# A nanobody against the UPF0234 protein HYT90_04135

An arginine on a surface loop marked this site on the UPF0234 protein HYT90_04135, from an unclassified Candidatus Omnitrophota bacterium. A helix preceded the loop and a strand followed it, and the starting nanobody touched all three.

Target sequence: MSDAHSFDIVSKVNLQELRNALQQAQKEVATRFDFRGSRAGIAFEESPPVVKLTADQPAQLKGVLDVLQGKMAKRGVPLNAFRWDPPDTLPGGGAKQQGHLQQGLSTEHARDIVATIKALGLKVQPRIDGDAVRVSAKAIDDLQTVIQAVRAKGFPVPLQFENYR

Starting nanobody: QVQLAETGGGLVQPGGARTLSCAASESISSFNSMGWYRQAPGKPRELVAEITSEGSTEYGDSLKGRFTISRDNAANTVNLQMNNLAPEDTALYYCNAKKITPLEYRPYWGQGTQVTVSS

Computed backbone of the complex, before any changes:
């Protein structure tokens, strides 16, 4: 243990860049000719962190989502930062949809990450530590192999590798 | 909670003029912009005029300079002066207000006021 190297696998979203992307998307929805005369809108609640989209119908709702995701991509906010509920229709016509911000690793995602690492058959020790996974090994090359494998697996949440020791 | 109330609609003869007024339940300076849209039967809603809190204006392409939007801060209204009205101007006219905050874009709409230009 005293000669071991380690890093943490975490899931973080840059909230300032997300707010900037939201503001740019809100401005576009307010001015673009196909949205500006409609109920199209974007709101973000912070506790719990949820994006709420509204529109006149489901096709327009998809357009609003596409605008938001485009601004997120341009600002480097991962699209999988949100888990989207299915769209809903509103009484009296219209559509809405909610996206739930994913911050920190869930127990389920943390367990899946650990299982992926163990399947590599390397001399590494992954463990769940709160909302993160810590990975230890004597060989730095083994830790680099873990990072590549976890990235290649394509988990449905944003991942960062940090706190190297 | 924001309410917009349109007045000034009605029947008008071709070539006539009419002023629409939109009163808001809160200060009109709190909105990023206010404006007018219209919808004729069987047609999509279209921009008529918009004025920003800084006073910049935009008009719909089909109006040929016949309409003027203005703000009246003292009366807390946004007004649409319509001149040389023609049957194609017959529509339901809606007041719109747009508020953008760091967390939200939300449009507000009035119920509309009917303008009918008789042939």
């Amino acid at each position: 243990m005293s000669d071991a190297h380690s890093f943490d696998i975490v899931s973080k979203v840059n909230l300032q860049e997300l707010r900037n992307a939201l503001q740019q998307a809100q401005k576009e929805v307010a001015t673009r000719f196909d949205f500006r005369g409609s109920r199209a809108g974007i709101a973000f609640e912070e506790s719990p962190p949820v994006v709420k989209l509204t529109a006149d119908q489901p096709a327009q709702l998809k357009g609003v989502l596409d605008v938001l995701q485009g601004k997120m991509a341009k600002r480097g906010v991962p699209l999988n930062a949100f888990r989207w509920d299915p769209p809903d229709t509103l009484p009296g016509g219209g559509a809405k949809q909610q996206g739930h911000l994913q911050q920190g690793l869930s127990t389920e995602h943390a367990r899946d990450i650990v299982a992926t690492i163990k399947a590599l058959g390397l001399k590494v020790q992954p463990r769940i530590d709160g909302d993160a996974v810590r990975v230890s090994a004597k060989a730095i090359d083994d830790l680099q192999t873990v990072i590549q494998a976890v990235r290649a697996k394509g988990f449905p949440v944003p991942l960062q590798f940090e706190n190297y020791r | 909670q924001v309410q917009l109330a349109e007045t000034g609609g009605g029947l008008v003869q071709p070539g006539g003029a009419r002023t629409l007024s939109c009163a808001a339940s809160e200060s009109i300076s709190s909105f990023n912009s206010m404006g007018w849209y219209r919808q004729a039967p069987g047609k999509p809603r279209e921009l008529v005029a918009e004025i920003t809190s800084e006073g910049s204006t935009e008009y719909g392409d089909s109006l040929k300079g016949r309409f003027t939007i203005s703000r009246d801060n003292a009366a807390n209204t946004v007004n649409l002066q319509m001149n040389n009205l023609a049957p194609e101007d017959t529509a339901l006219y809606y007041c719109n207000a747009k508020k953008i905050t760091p967390l939200e874009y939300r449009p507000y709409w009035g119920q509309g006021t009917q303008v009918t230009v008789s042939s």

All structures and binding changes here were computed, not measured, and reflect how a structure predictor rated each interface. Residues are numbered sequentially along each chain, not by an antibody scheme.

At the start, the target's Arg36 formed salt bridges with Glu50 and Glu58 of the binder's CDR2 loop and a hydrogen bond with framework Tyr37. The binder's CDR3 loop lay along the target's strand and against its helix. Each candidate was made from, and compared with, the working design, meaning the best one so far.

## CDR3 between helix and strand

The first candidate carried the swaps E50Q+Y105R. Binder Glu50 had paired with target Arg36, while binder Tyr105 had rested on Gln26, Val29, Ala30 and Gly41 and shared a backbone hydrogen bond with Ile42. Predicted affinity decreased sharply, and no reliable complex emerged. Losing a salt bridge or placing a charge on a largely nonpolar patch could each have been responsible.

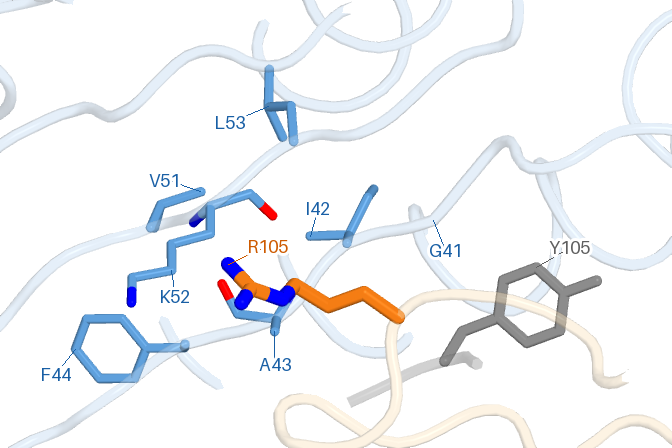
Y105R is overlaid on the earlier pose near target Gly41, Ile42 and Phe44, with the old side chain gray, the new one orange and target residues blue. Dashes in these pictures mark polar contacts in a single prediction; the text follows the consensus of the predictions, so the two can differ.

In I100V+P107K, the binder gave up Ile100, which grazed target Gln26, Lys27 and Ala30, and Pro107, which leaned on Arg39. The candidate scored far below the working design and could not be placed with confidence. A flexible, positive lysine plausibly suited Arg39 less well than a rigid proline, although the swaps were not separated.

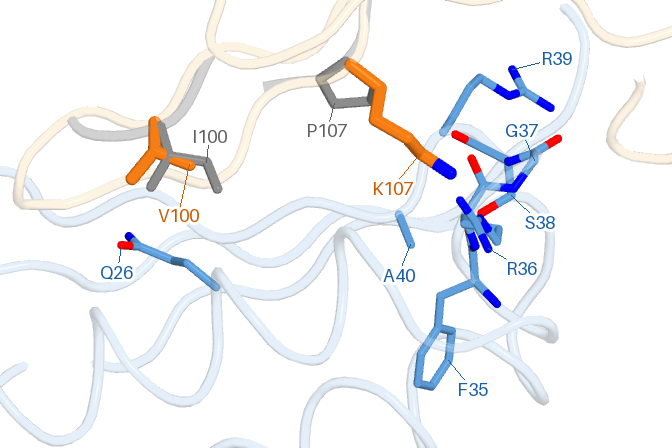
I100V+P107K is laid onto the earlier pose beside target Gln26, Arg36 and Arg39.

Y105F removed only the hydroxyl from binder Tyr105, whose ring lay against target Val29 and Ala30. Computed binding went down steeply, leaving the pose uncertain. The hydroxyl therefore seemed to matter, but the contacts did not explain why, since the hydrogen bond to target Ile42 used only backbone atoms.

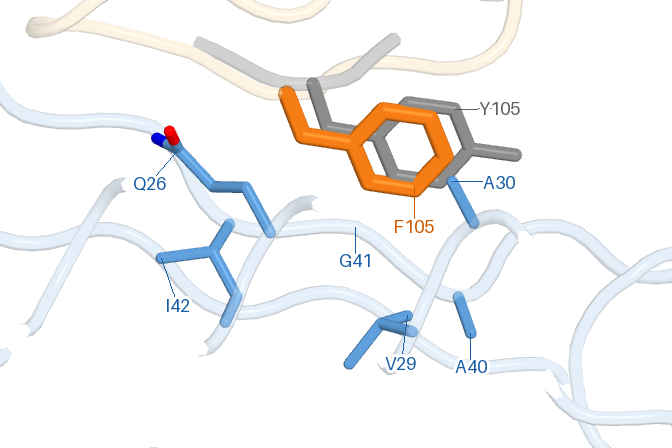
Y105F is shown among target Gln26, Val29, Ala30 and Ile42.

L103Y replaced binder Leu103, which touched target Glu46 and hydrogen-bonded through its backbone to Gln26 and Phe44. Predicted affinity increased, and the swap was kept. Tyr103 retained the Phe44 and Glu46 contacts but not the bond to Gln26. Elsewhere, binder Lys98 settled against target Arg36 and lost its bond to Ala30. The larger ring may have covered the surface better, though the contacts showed no clear cause.

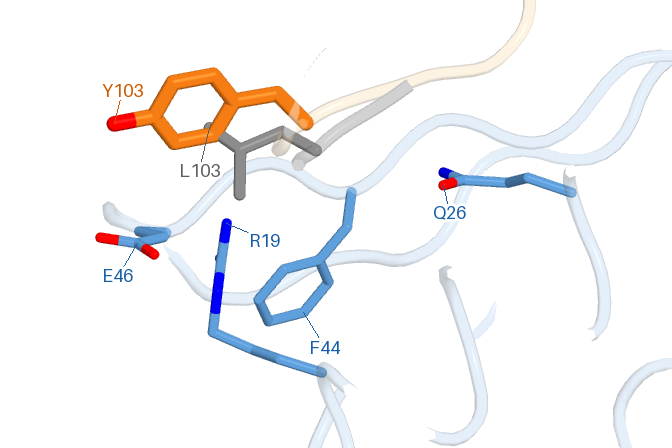
L103Y appears with target Arg19, Gln26, Phe44 and Glu46.

The next candidate, I100Y+Y105L, changed binder Ile100, now just brushing target Lys27 and Ala30, and Tyr105, still seated between helix and strand. It scored far below the working design, with no dependable pose. Leucine probably could not stand in for tyrosine, much as phenylalanine could not, but added bulk at position 100 may also have interfered.

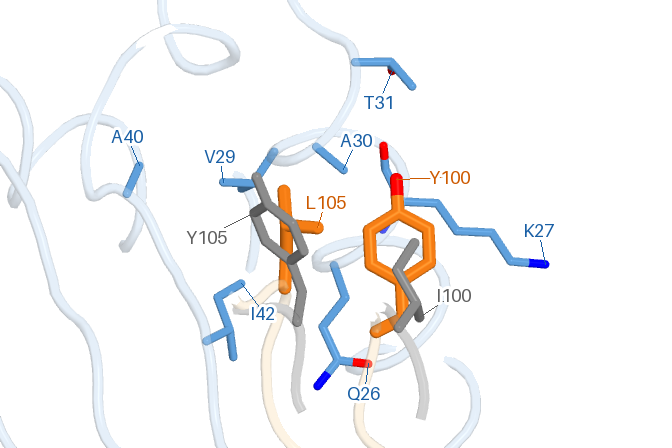
I100Y+Y105L is superimposed on the earlier pose near target Lys27, Val29 and Ala30.

K98V+Y105R altered the same tyrosine along with binder Lys98, which lay against the like-charged target Arg36 and bonded to its backbone. A large decrease in predicted affinity followed, and the arrangement of the chains was unresolved. Any relief of repulsion at position 98 was apparently outweighed by the loss of the lysine's contacts, the tyrosine, or both.

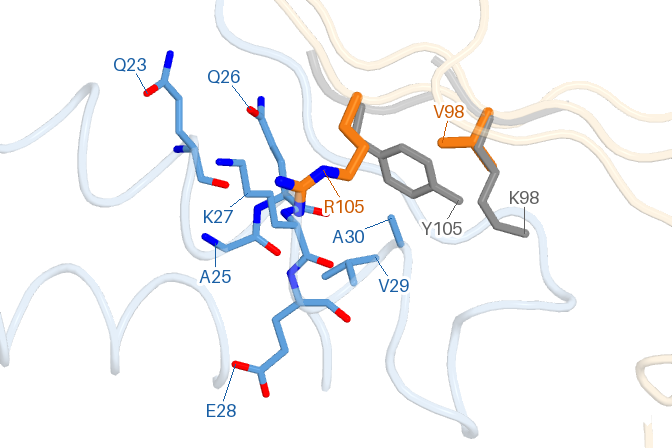
K98V+Y105R is mapped onto the earlier pose along target Gln26, Val29 and Ala30.

## The CDR3 tip and the strand edge

I100M+E104T exchanged binder Ile100, at the fringe of the target helix, and Glu104, which rested on target Ala43. Computed binding went up, and both swaps joined L103Y in the working design. Thr104 kept the Ala43 contact and added hydrogen bonds to the Phe44 backbone and, through its own backbone, to Gln26. Met100 only skimmed Gln26 and Ala30.

Other binder residues adjusted: Thr101 bonded to target Gln26, Arg45 reached Gly37, and Tyr103 reached Leu22 but lost its bond to Phe44. Lys98 gave up its packing and hydrogen bond with Arg36. Threonine's short hydroxyl-bearing side chain plausibly suited the strand's backbone better than glutamate did, though methionine may have shared the credit.

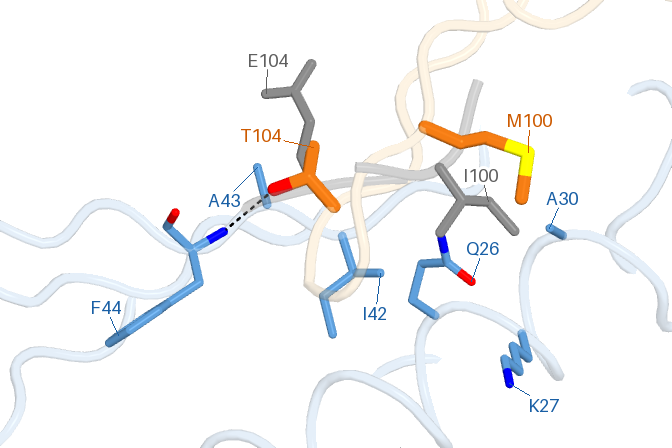
I100M+E104T is shown with target Gln26, Ala30, Ala43 and Phe44.

With T104V+P107L, the swaps fell on binder Thr104, bonded to target Gln26 and Phe44, and Pro107, lying on Arg39 and Ala40. Predicted affinity decreased greatly, and no trustworthy pose remained. Valine resembles threonine in shape but lacks its hydroxyl, while leucine frees a backbone that proline restrains. Either difference could have unsettled CDR3.

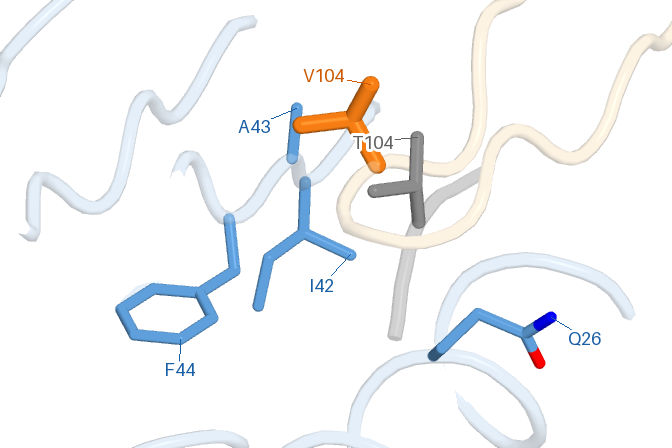
T104V is overlaid on the earlier pose beside target Gln26, Ala43 and Phe44.

Y105M put a flexible chain in place of the binder ring that covered target Gln26, Val29 and Ala30. This candidate scored far below the working design and had no convincing placement. Together with Y105F, it suggested that neither hydrophobicity nor an aromatic ring alone was enough here.

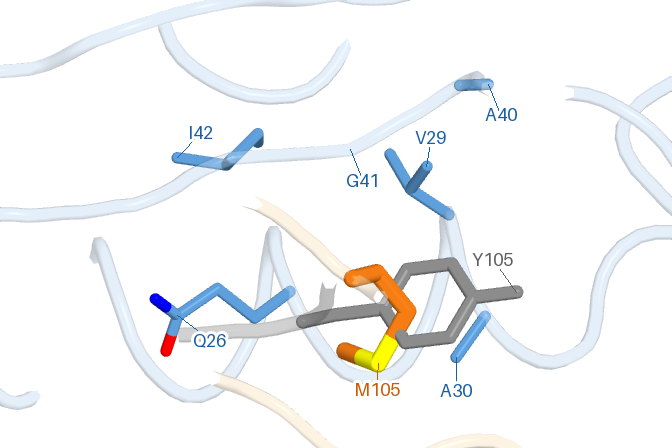
Y105M appears among target Gln26, Val29, Ala30 and Ile42.

K99L+T101G changed binder Lys99, which had no lasting contact with the target, and Thr101, whose backbone bonded to Gln26. Predicted affinity increased, so the pair was carried forward. Leu99 likewise found no steady partner, and Gly101 preserved the bond. Binder Tyr103 regained its backbone bond to target Phe44 as Thr104 lost its own link to that residue, and Tyr105 reached Ala40. The benefit was probably indirect, perhaps arising from the shape of the loop.

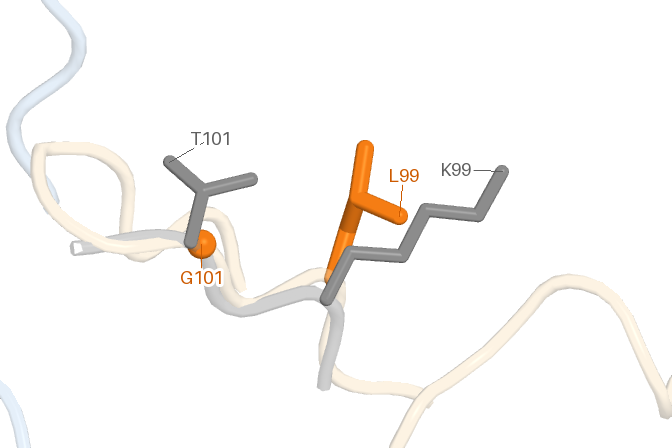
K99L+T101G is shown with no target residue near enough to draw.

In Y105F+R106G, the binder residues at stake were Tyr105, now on target Val29, Ala30 and Ala40, and Arg106, which touched Ala43 and formed a salt bridge with Glu45. Computed binding went down by a wide margin, without a reliable structure to inspect. Y105F had done similar damage alone, so the cost of losing the salt bridge could not be judged.

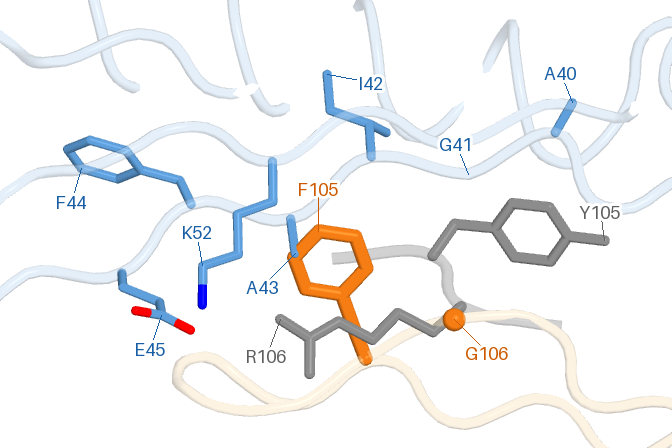
Y105F+R106G is laid onto the earlier pose near target Ala40, Ala43 and Glu45.

Y103P+P107I replaced binder Tyr103, which spread over target Arg19, Leu22 and Gln23 and paired with the Phe44 backbone, and Pro107, still on Arg39 and Ala40. The result scored far below the working design, and its pose was doubtful. Proline offers neither a broad ring nor a backbone amide hydrogen, so it may have disrupted both packing and pairing. Isoleucine at 107 may have added to the harm.

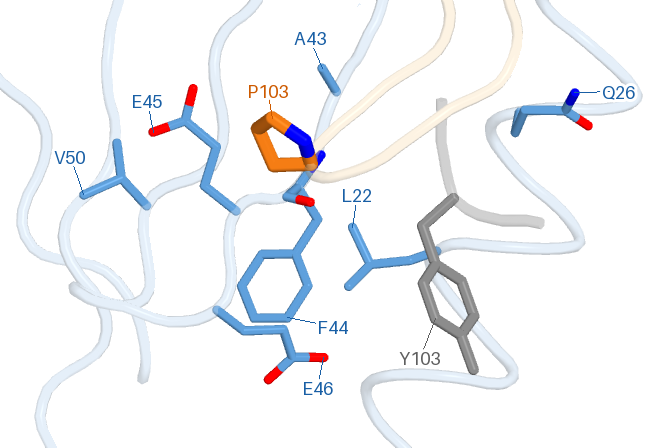
Y103P is superimposed on the earlier pose by target Leu22, Gln26 and Phe44.

## The arginine loop and the helix face

E58D+Y103S shortened binder Glu58, a salt-bridge partner of target Arg36, and removed the Tyr103 ring from Arg19, Leu22 and Gln23. Predicted affinity decreased sharply, with no well-defined complex. Aspartate may have fallen short of the arginine, and serine may have left the helix uncovered.

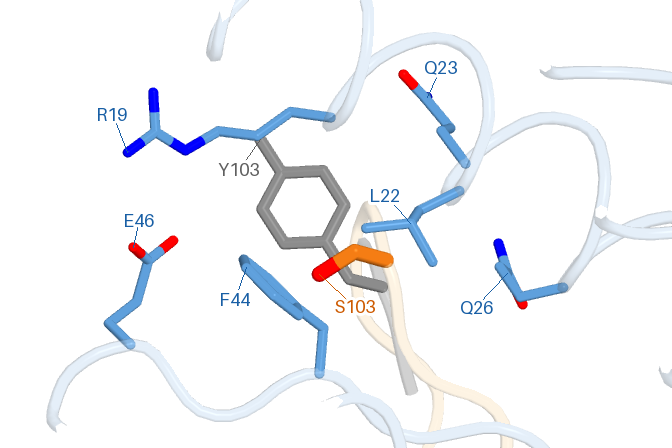
Y103S is shown with target Arg19, Leu22, Gln23 and Phe44.

K98R+G101Q changed binder Lys98, by now merely close to target Arg36, and Gly101, bonded through its backbone to Gln26. The candidate scored above the working design and replaced it. Arg98 hydrogen-bonded to the backbone of target Ala30 while staying near Arg36, and Gln101 kept the Gln26 bond. Binder Thr104 recovered its bond to Phe44, whereas Tyr37 lost its packing against Arg36 and Tyr105 left Ala40. Arginine's longer reach was a plausible cause, although glutamine's share remained unknown.

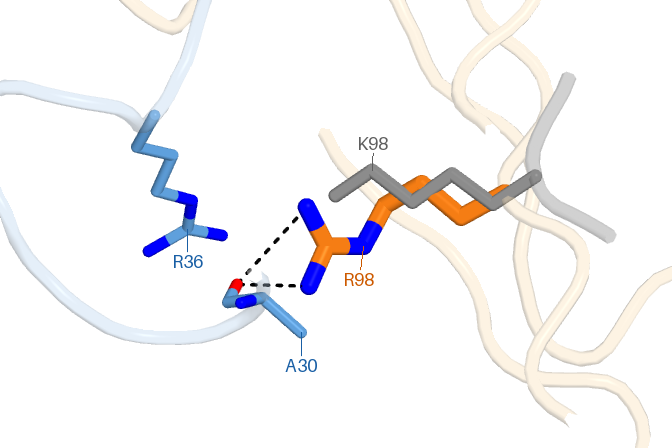
K98R appears beside target Ala30 and Arg36.

Y103F+R106Y took the hydroxyl from binder Tyr103, on the target helix, and the charge from Arg106, the partner of target Glu45. Computed binding went down. Phe103 kept the tyrosine's contacts with Arg19, Leu22, Gln23 and Phe44, but Tyr106 only grazed target Thr54. The missing salt bridge was thus the likelier cause, though neither swap was tested alone.

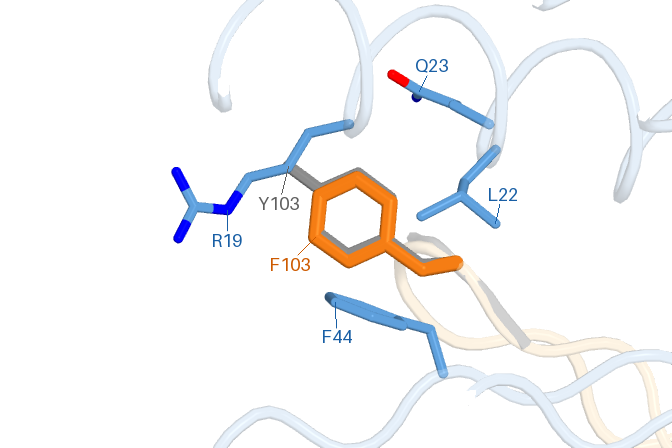
Y103F is shown against target Arg19, Leu22, Gln23 and Phe44.

E58Q+R98L neutralized binder Glu58, paired with target Arg36, and Arg98, bonded to the Ala30 backbone. Predicted affinity decreased greatly, and the nanobody had no settled position. Losing these polar contacts probably cost more than was gained by removing a positive charge near Arg36.

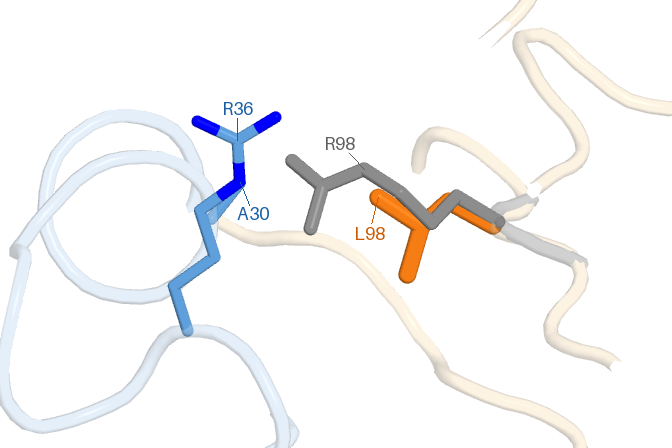
R98L is overlaid on the earlier pose beside target Ala30 and Arg36.

## The whole interface

The best design carried K98R+K99L+I100M+T101Q+L103Y+E104T, all in CDR3. It scored far above the starting nanobody, and its interface was predicted with confidence.

Final nanobody: QVQLAETGGGLVQPGGARTLSCAASESISSFNSMGWYRQAPGKPRELVAEITSEGSTEYGDSLKGRFTISRDNAANTVNLQMNNLAPEDTALYYCNARLMQPYTYRPYWGQGTQVTVSS

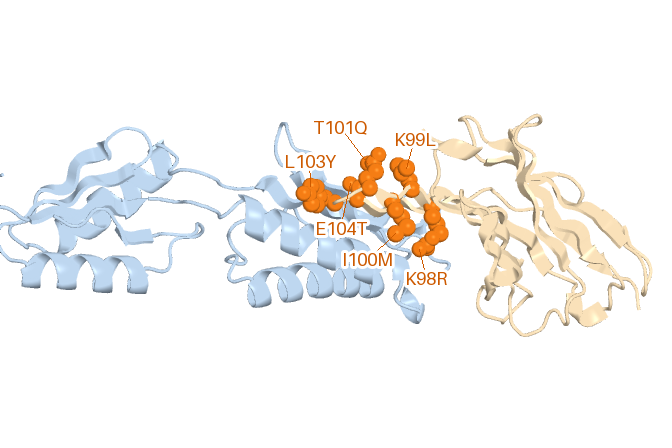
The final complex is shown with the target pale blue, the binder pale orange and the side chains that differ from the start as orange spheres.

At the target's loop, the predictions favored a binder that met Arg36 with glutamates at 50 and 58 and a hydrogen bond from Tyr37. Binder Pro107 covered target Arg39 and Ala40, while Trp109, never varied, covered Gly37 and Ser38.

Along the helix and strand, the clearest preference was for tyrosine at binder position 105, lying over target Val29 and Ala30 with its backbone paired to Ile42. The predictions also favored tyrosine at 103 against Arg19, Leu22 and Gln23. Paired swaps pointed to threonine at 104 for the Phe44 backbone, arginine at 106 for Glu45, and arginine at 98 for the Ala30 backbone. Binder positions 99 to 101 accepted changes, with 101 bonding through its backbone whether it was threonine, glycine or glutamine.

The main thing to avoid was replacing Tyr105, even with phenylalanine. Candidates that put a small residue at 103, or gave up Pro107, Arg106 or either CDR2 glutamate, also lost predicted affinity, though each of those changes came with a second swap.